Mutating a nanobody against a DUF4183 protein

The target was a DUF4183 domain-containing protein from Bacillales: MRIRKTTIQSPPPPFLGIPEIDRQEFYISPKHVEVVEFYTLSDGLKRIYTEKDALTCYGKQKILDPRTVSLINLFINGVLQPKTCYHTEKGKITILTEDVPSKGTPIILQMVKFY

The starting nanobody was: EVQLVESGGGVVQPGGSLRLSCAASGFTESSYYAYWYRQAAGIERELIASISADEVPSYVDSVKGRFTISRDNSENTMYLQMNSLRAEDTGLYYCAKFMVDPLRFFFGDGYADEVWGQGTLVTVSS

Structure prediction before any mutation:
């Protein structure tokens, strides 16, 4: 076991001579985590979905303003979509994939807020 | 048990109008999509219109502006108003409802099921 001090008998200088202080990690733990999920199904025709399209059997659902959300993911048929394949705004999702999703395909927007 | 019955088909001249009805029995909720399809002879059945539980309609381009889908949730009935009819609109018209099983929602087998009517014939001829 070896303890290394770079010492002078005066007040020690800042930690320039000892590399042991690289264990400092910056964690910012959120005080609250809120997960908001929006569930719908493709009708096979449209690309624009609003809060009126929510599957209400799973409770109240909102499409949050993306400026208030830390993380947004869109899943189509369980597959995470690249950000370039959709656009979100308060109350609205626009699907930008080449083809419209097939009728009955699940569409899920996950919105996570840290604060 | 869910049953759908279409009515309102018939023979009409080009440029004329018809209103189709789709009555559902056995439903207690209408929170899912409802559809109109049509099938011309020798062609696959095609989806032409949809309406959400909140009465938001969608249409294919070939009928947009001429056809109007609507629903009356209090009577568990869906309608298709067809105006400016053309010969190519001739075919069998089906209504369908897309039902979601809340215990199987998402990616399991049987999470959704589609119930169809038997169809009503529309003939557009001079």
């Amino acid at each position: 076991m070896r303890i290394r001090k770079t010492t002078i008998q005066s007040p020690p200088p800042p930690f320039l001579g000892i590399p042991e202080i690289d264990r400092q990690e910056f964690y910012i733990s959120p005080k609250h985590v809120e997960v908001v999920e929006f569930y719908t199904l493709s009708d096979g025709l449209k690309r624009i979905y609003t809060e009126k399209d929510a599957l209400t059997c799973y409770g109240k659902q909102k499409i949050l303003d993306p400026r208030t959300v830390s993380l947004i993911n869109l899943f189509i048929n369980g597959v995470l979509q690249p950000k370039t394949c959709y656009h979100t705004e308060k109350g609205k999702i626009t699907i930008l994939t080449e083809d419209v999703p097939s009728k009955g395909t699940p569409i899920i927007l996950q919105m996570v807020k840290f604060y | 048990e869910v049953q759908l019955v279409e009515s309102g088909g018939g023979v009409v001249q080009p440029g004329g109008s018809l209103r189709l009805s789709c009555a559902a029995s056995g439903f207690t909720e209408s929170s899912y999509y409802a559809y109109w399809y049509r099938q011309a002879a020798g062609i696959e059945r095609e989806l032409i219109a949809s309406i959400s539980a909140d009465e938001v309609p969608s249409y294919v381009d070939s009928v947009k502006g001429r056809f109007t889908i609507s629903r009356d949730n209090s009577e568990n009935t869906m309608y298709l108003q067809m105006n400016s009819l053309r010969a190519e609109d001739t075919g069998l018209y089906y209504c369908a409802k897309f039902m979601v099983d809340p215990l199987r929602f998402f990616f399991g087998d049987g999470y959704a099921d589609e119930v169809w009517g038997q169809g009503t014939l529309v003939t557009v001829s001079s």

The site spanned the target's strands, loops and short helix from Tyr39 to Tyr58, plus a stretch around Lys103. Target Asp43 formed hydrogen bonds with binder Ser50 and Ser58, and through its backbone with binder Tyr35. The nanobody's CDR3 loop lay against target Tyr39, Leu41, Leu55 and Tyr58. Residues are numbered sequentially along each chain, without an antibody scheme. All structures and binding effects here were computed, and none was tested experimentally.

Each trial mutated the parent sequence, the best nanobody so far. The first, D101G/F105K, ranked worse and had no reliable pose. Binder Asp101 had lacked steady contacts, but Phe105 had rested on target Leu41 and Leu55, probably poor company for a charged lysine.

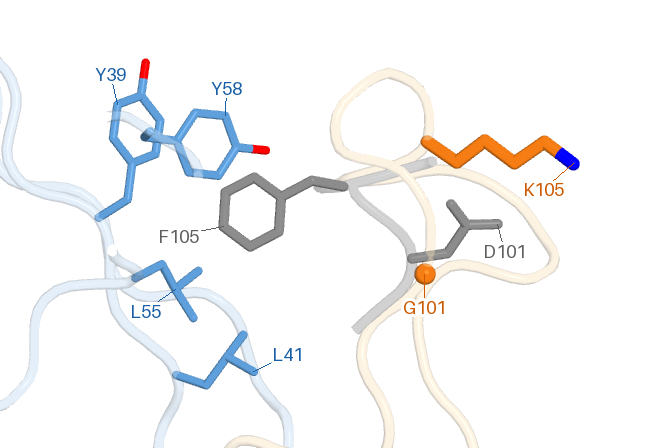
D101G/F105K near target Tyr39, Leu41, Leu55 and Tyr58, with old side chains gray, new ones orange and target residues blue. Here and below, any dashes link polar atoms that lie close in one sampled model; the text counts only contacts that most of the models share.

Y33L/D54Y was less likely to bind, by the model, and its placement was uncertain. Binder Asp54 had only grazed target Lys52, whereas Tyr33 had covered target Leu41 through Asp43 and hydrogen-bonded to Leu41's backbone. A leucine side chain cannot make that bond.

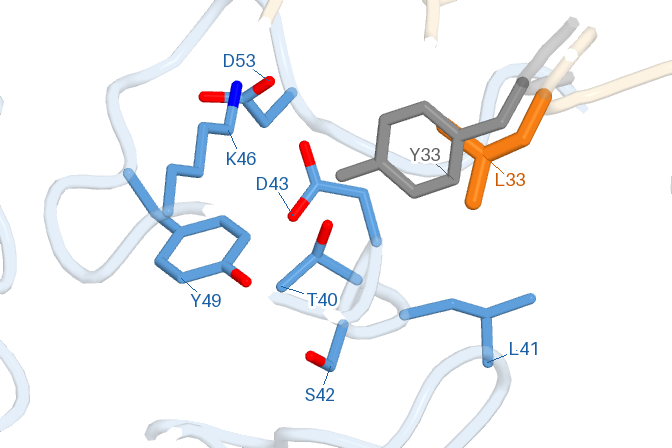
Y33L near target Leu41, Ser42 and Asp43.

The calculation strongly disfavored Y32N/S58W, finding no convincing pose. The mutations removed a ring from target Leu55 and a hydroxyl from target Asp43, where tryptophan may also have been too bulky.

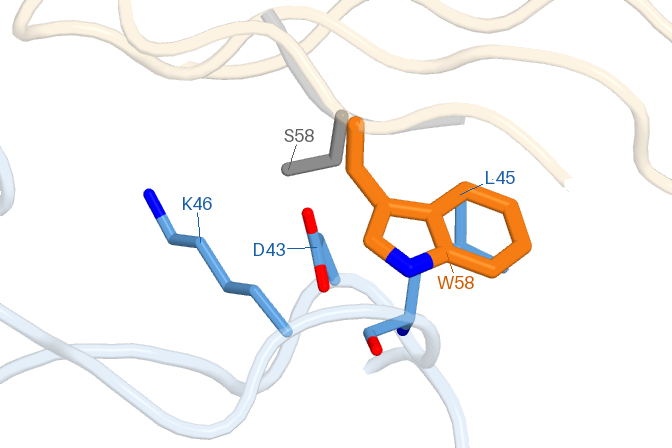
S58W, overlaid on the earlier pose, near target Asp43, Leu45 and Lys46.

Y33W/Y111E ranked far worse and could not be placed reliably. Binder Tyr111 had no steady partner, so suspicion fell on the larger ring at 33, though the new charge may also have mattered.

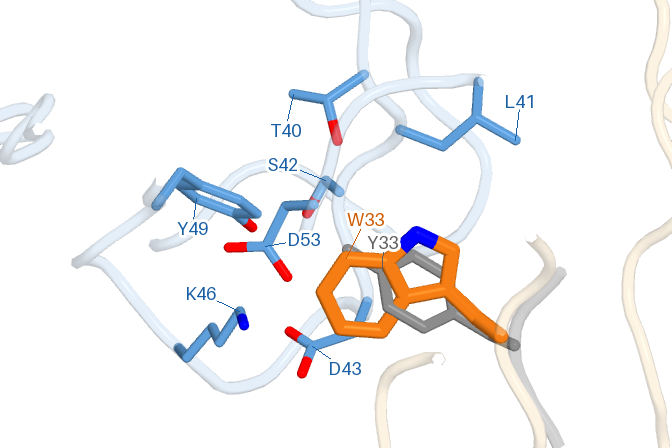
Y33W near target Leu41, Ser42 and Asp43.

With S58V/F98K, the modelled interaction got much weaker, leaving no dependable pose. Valine lacks the hydroxyl that had bonded to target Asp43. Lysine replaced a ring lying on target Gly104, and neighboring Lys103 may have repelled it.

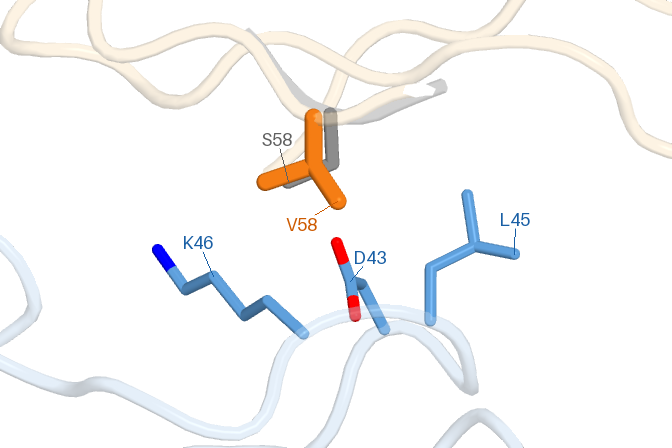
S58V near target Asp43, Leu45 and Lys46.

S58A/F98W ranked worse. Binder Ala58 still lay against target Leu45 and Lys46, and Trp98 reached target Lys103 as well as Gly104. However, the hydrogen bonds from binder positions 58 and 35 to target Asp43 disappeared, a loss the added packing apparently could not repay.

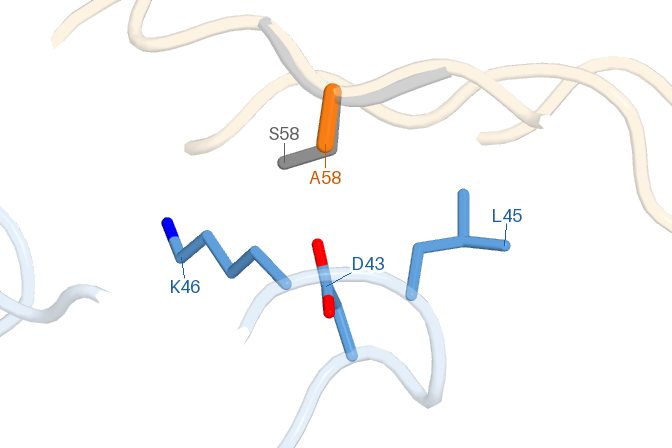
S58A near target Asp43, Leu45 and Lys46, with the old binder overlaid on the new pose.

D54N/F105I improved the modelled interface and became the parent sequence. Where Asp54 had only brushed the target, Asn54 hydrogen-bonded to the backbones of target Lys52 and Ala54. Unlike aspartate, asparagine can donate hydrogen bonds to backbone carbonyls, a plausible source of the gain. Binder Ile105 made lighter contact than phenylalanine had, while Pro102 and Leu103 gained packing on target Leu55 and Cys57, respectively. Neither mutation was tested alone.

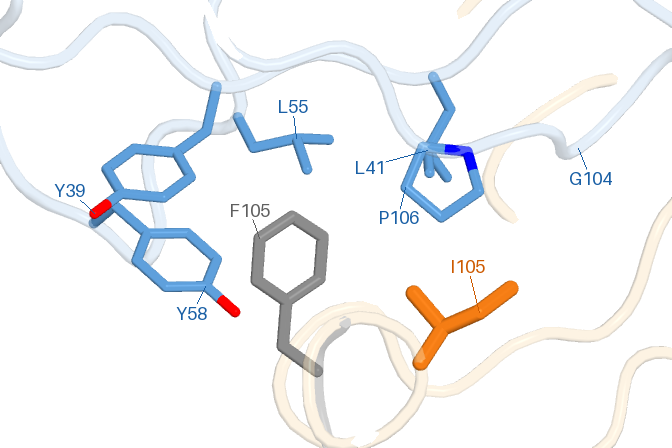
F105I near target Leu41, Leu55, Gly104 and Pro106.

Y32G/V56L was disfavored by the calculation. Binder Leu56 met target Lys52 as valine had, but glycine gave up Tyr32's contacts with target Leu41 and Leu55. Binder Asn54 also lost its bond to target Ala54, and new CDR3 contacts seemingly did not compensate.

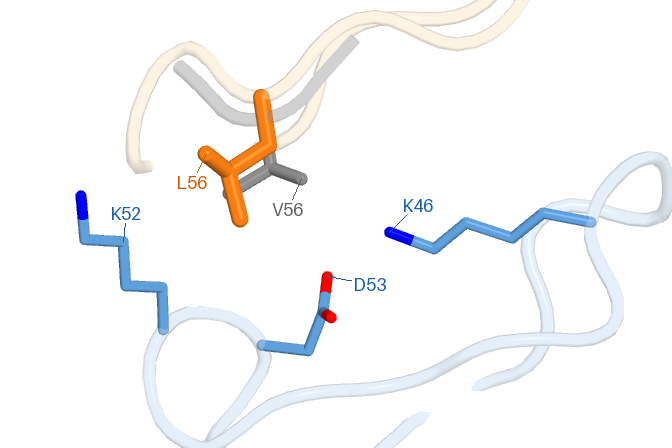
V56L near target Lys46, Lys52 and Asp53.

Under S30N/Y33W, the modelled interface deteriorated. Binder position 30 had no steady contact either way. Trp33 lay on target Leu41 and Leu55, without tyrosine's backbone hydrogen bond or its contacts with Ser42 and Asp43, suggesting that tyrosine better suited this partly polar spot.

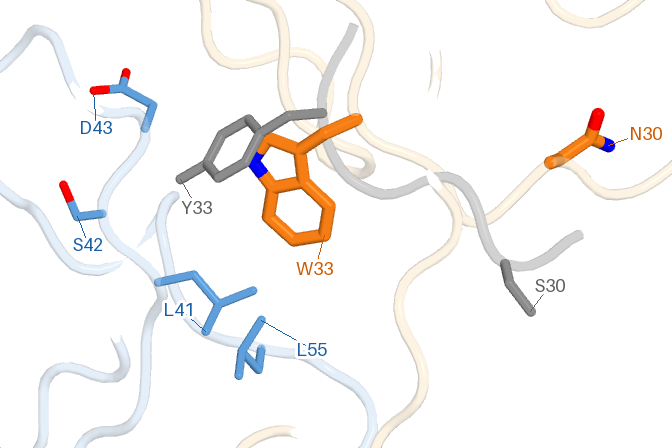
S30N/Y33W with target Leu41, Ser42, Asp43 and Leu55.

E55G/L103S weakened the modelled interaction. Binder position 55 remained without a steady partner. Leu103 had nestled against target Cys57 and Tyr58, but the small, polar serine only skimmed Tyr58, probably leaving hydrophobic surface uncovered. Binder Tyr35 and Ser50 also lost contacts with target Asp43.

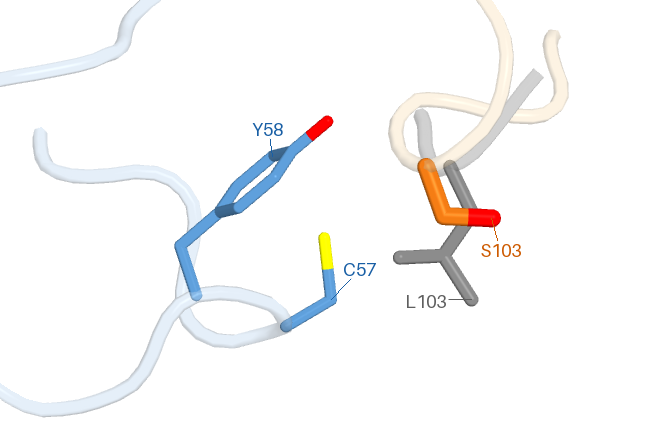
L103S near target Cys57 and Tyr58.

Y111F was more likely to bind, by the model, and was carried forward. Binder Tyr111 had made no steady contact, yet Phe111 settled against target Leu41, Lys103 and Gly104. Removing the hydroxyl presumably made the ring easier to bury. Other CDR3 packing grew, including Val100 on target Leu41, although binder Tyr32 left target Leu55 and Tyr33 lost its backbone hydrogen bond.

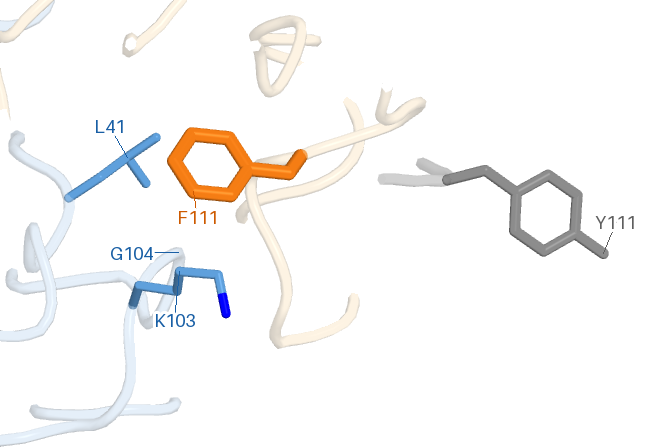
Y111F near target Leu41, Lys103 and Gly104, with the old binder overlaid on the new pose.

Y33N/Y59I ranked far worse. Binder position 59 lost only a glancing contact with target Leu45, while Asn33 abandoned tyrosine's packing on target Leu41 and Asp43. Binder Tyr35's bond to Asp43 went too. Since Tyr33 was no longer hydrogen-bonded in the parent sequence, its ring itself probably mattered.

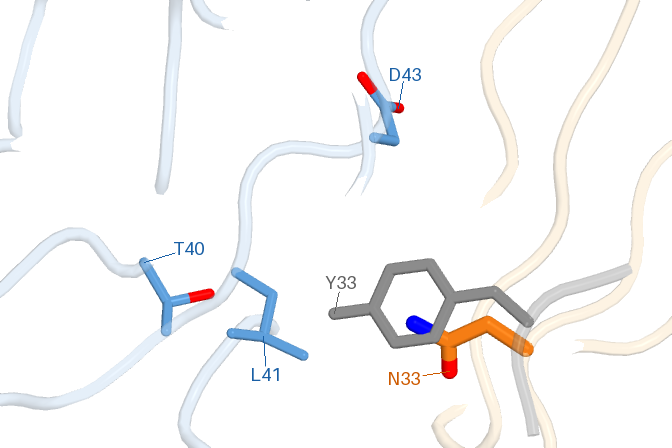
Y33N near target Thr40, Leu41 and Asp43.

With I105T/G108E, the modelled interface deteriorated sharply. Binder Ile105 had by now settled against target Tyr39, Tyr58 and Pro106, whereas the more polar threonine merely grazed Tyr58. Glu108 lost glycine's light contacts around target Gly104, and binder Gly110 lost its backbone bond to that residue. Reduced hydrophobic packing, a distorted loop or both may have outweighed new contacts from binder Tyr32 and Tyr33.

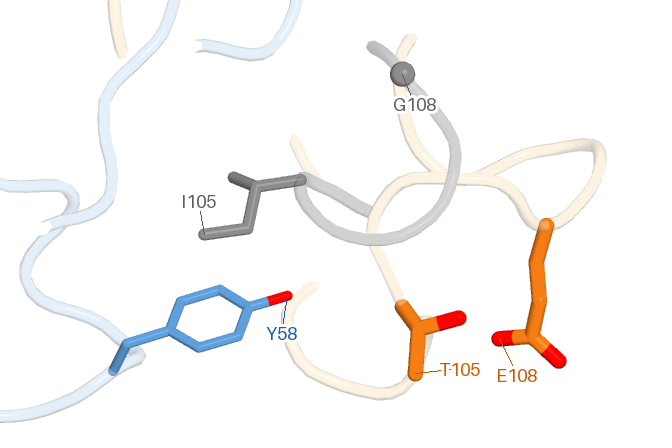
I105T/G108E with target Tyr58, the old binder overlaid on the new pose.

Y33W/S58W was strongly disfavored by the calculation and yielded no trustworthy pose. Both original residues had touched target Asp43, and two tryptophans probably crowded it while removing Ser58's hydrogen bond.

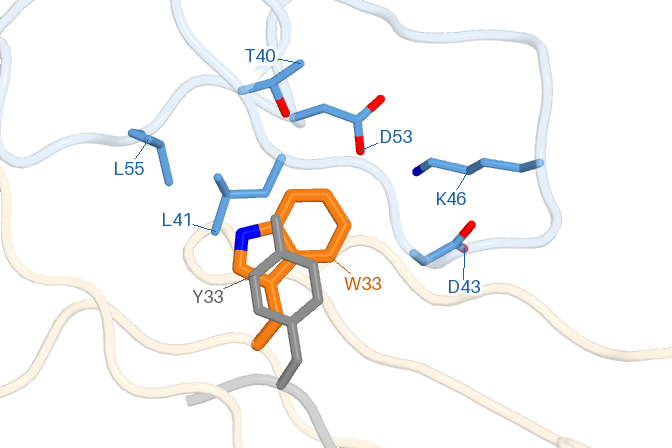
Y33W near target Leu41, Asp43 and Leu55.

S52T/F107Y ranked better and became the parent sequence. Binder Thr52 lightly touched target Asp43, where serine had made no steady contact. Position 107 had no steady partner with either ring, and binder Ser58 lost its packing on target Lys46. These contacts did not explain the gain.

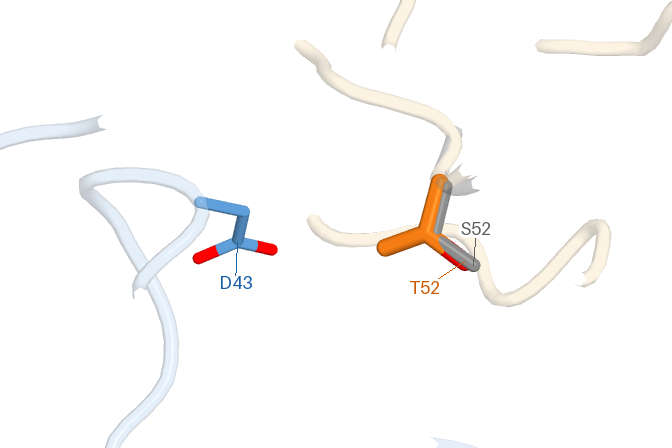
S52T near target Asp43.

D109N left the ranking essentially unchanged and was not kept. Binder Asp109 had skimmed target Gly104 and Pro106, while asparagine packed against Gly104 and hydrogen-bonded to the backbone of Lys103. The new bond brought no clear predicted benefit.

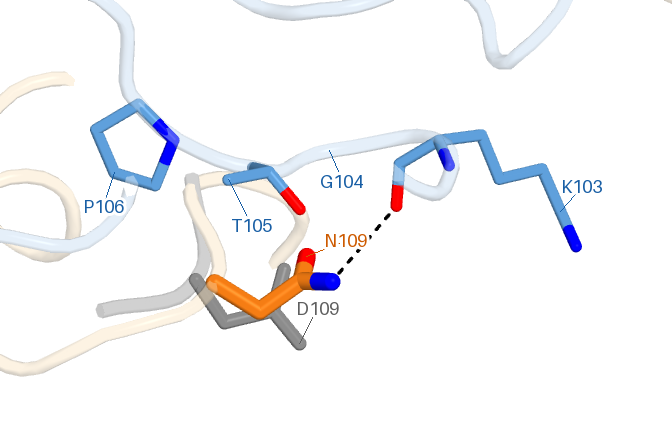
D109N near target Lys103, Gly104, Thr105 and Pro106.

The best design carried S52T/D54N/F105I/F107Y/Y111F, ranked far better than the start and had a confidently predicted interface: EVQLVESGGGVVQPGGSLRLSCAASGFTESSYYAYWYRQAAGIERELIASITANEVPSYVDSVKGRFTISRDNSENTMYLQMNSLRAEDTGLYYCAKFMVDPLRIFYGDGFADEVWGQGTLVTVSS

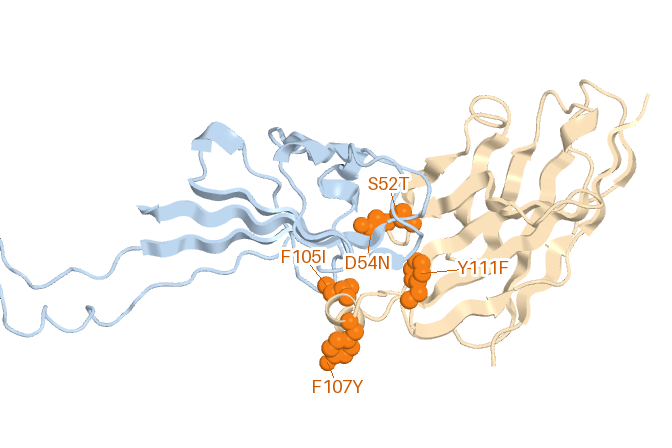
The final complex, with the target pale blue, the binder pale orange and side chains differing from the start as orange spheres.

Overall, the predictions favored small hydrogen-bonding serines at binder positions 50 and 58, with Tyr33 and Tyr35 joining them around target Asp43. Nearby, they favored a neutral amide at binder position 54, facing the backbone of target Lys52 and Ala54. In CDR3 they favored hydrophobic side chains: Phe111 against target Leu41, Lys103 and Gly104, and Pro102, Ile105 and Phe106 over the patch around target Tyr39 and Tyr58.

The calculation disfavored variants that replaced binder Tyr32, Tyr33, Ser58 or Phe98, put polar side chains at 103 or 105, or put glutamate at 108. Those warnings all came from paired mutations, so individual blame remains an inference, and only Y111F showed its predicted benefit alone.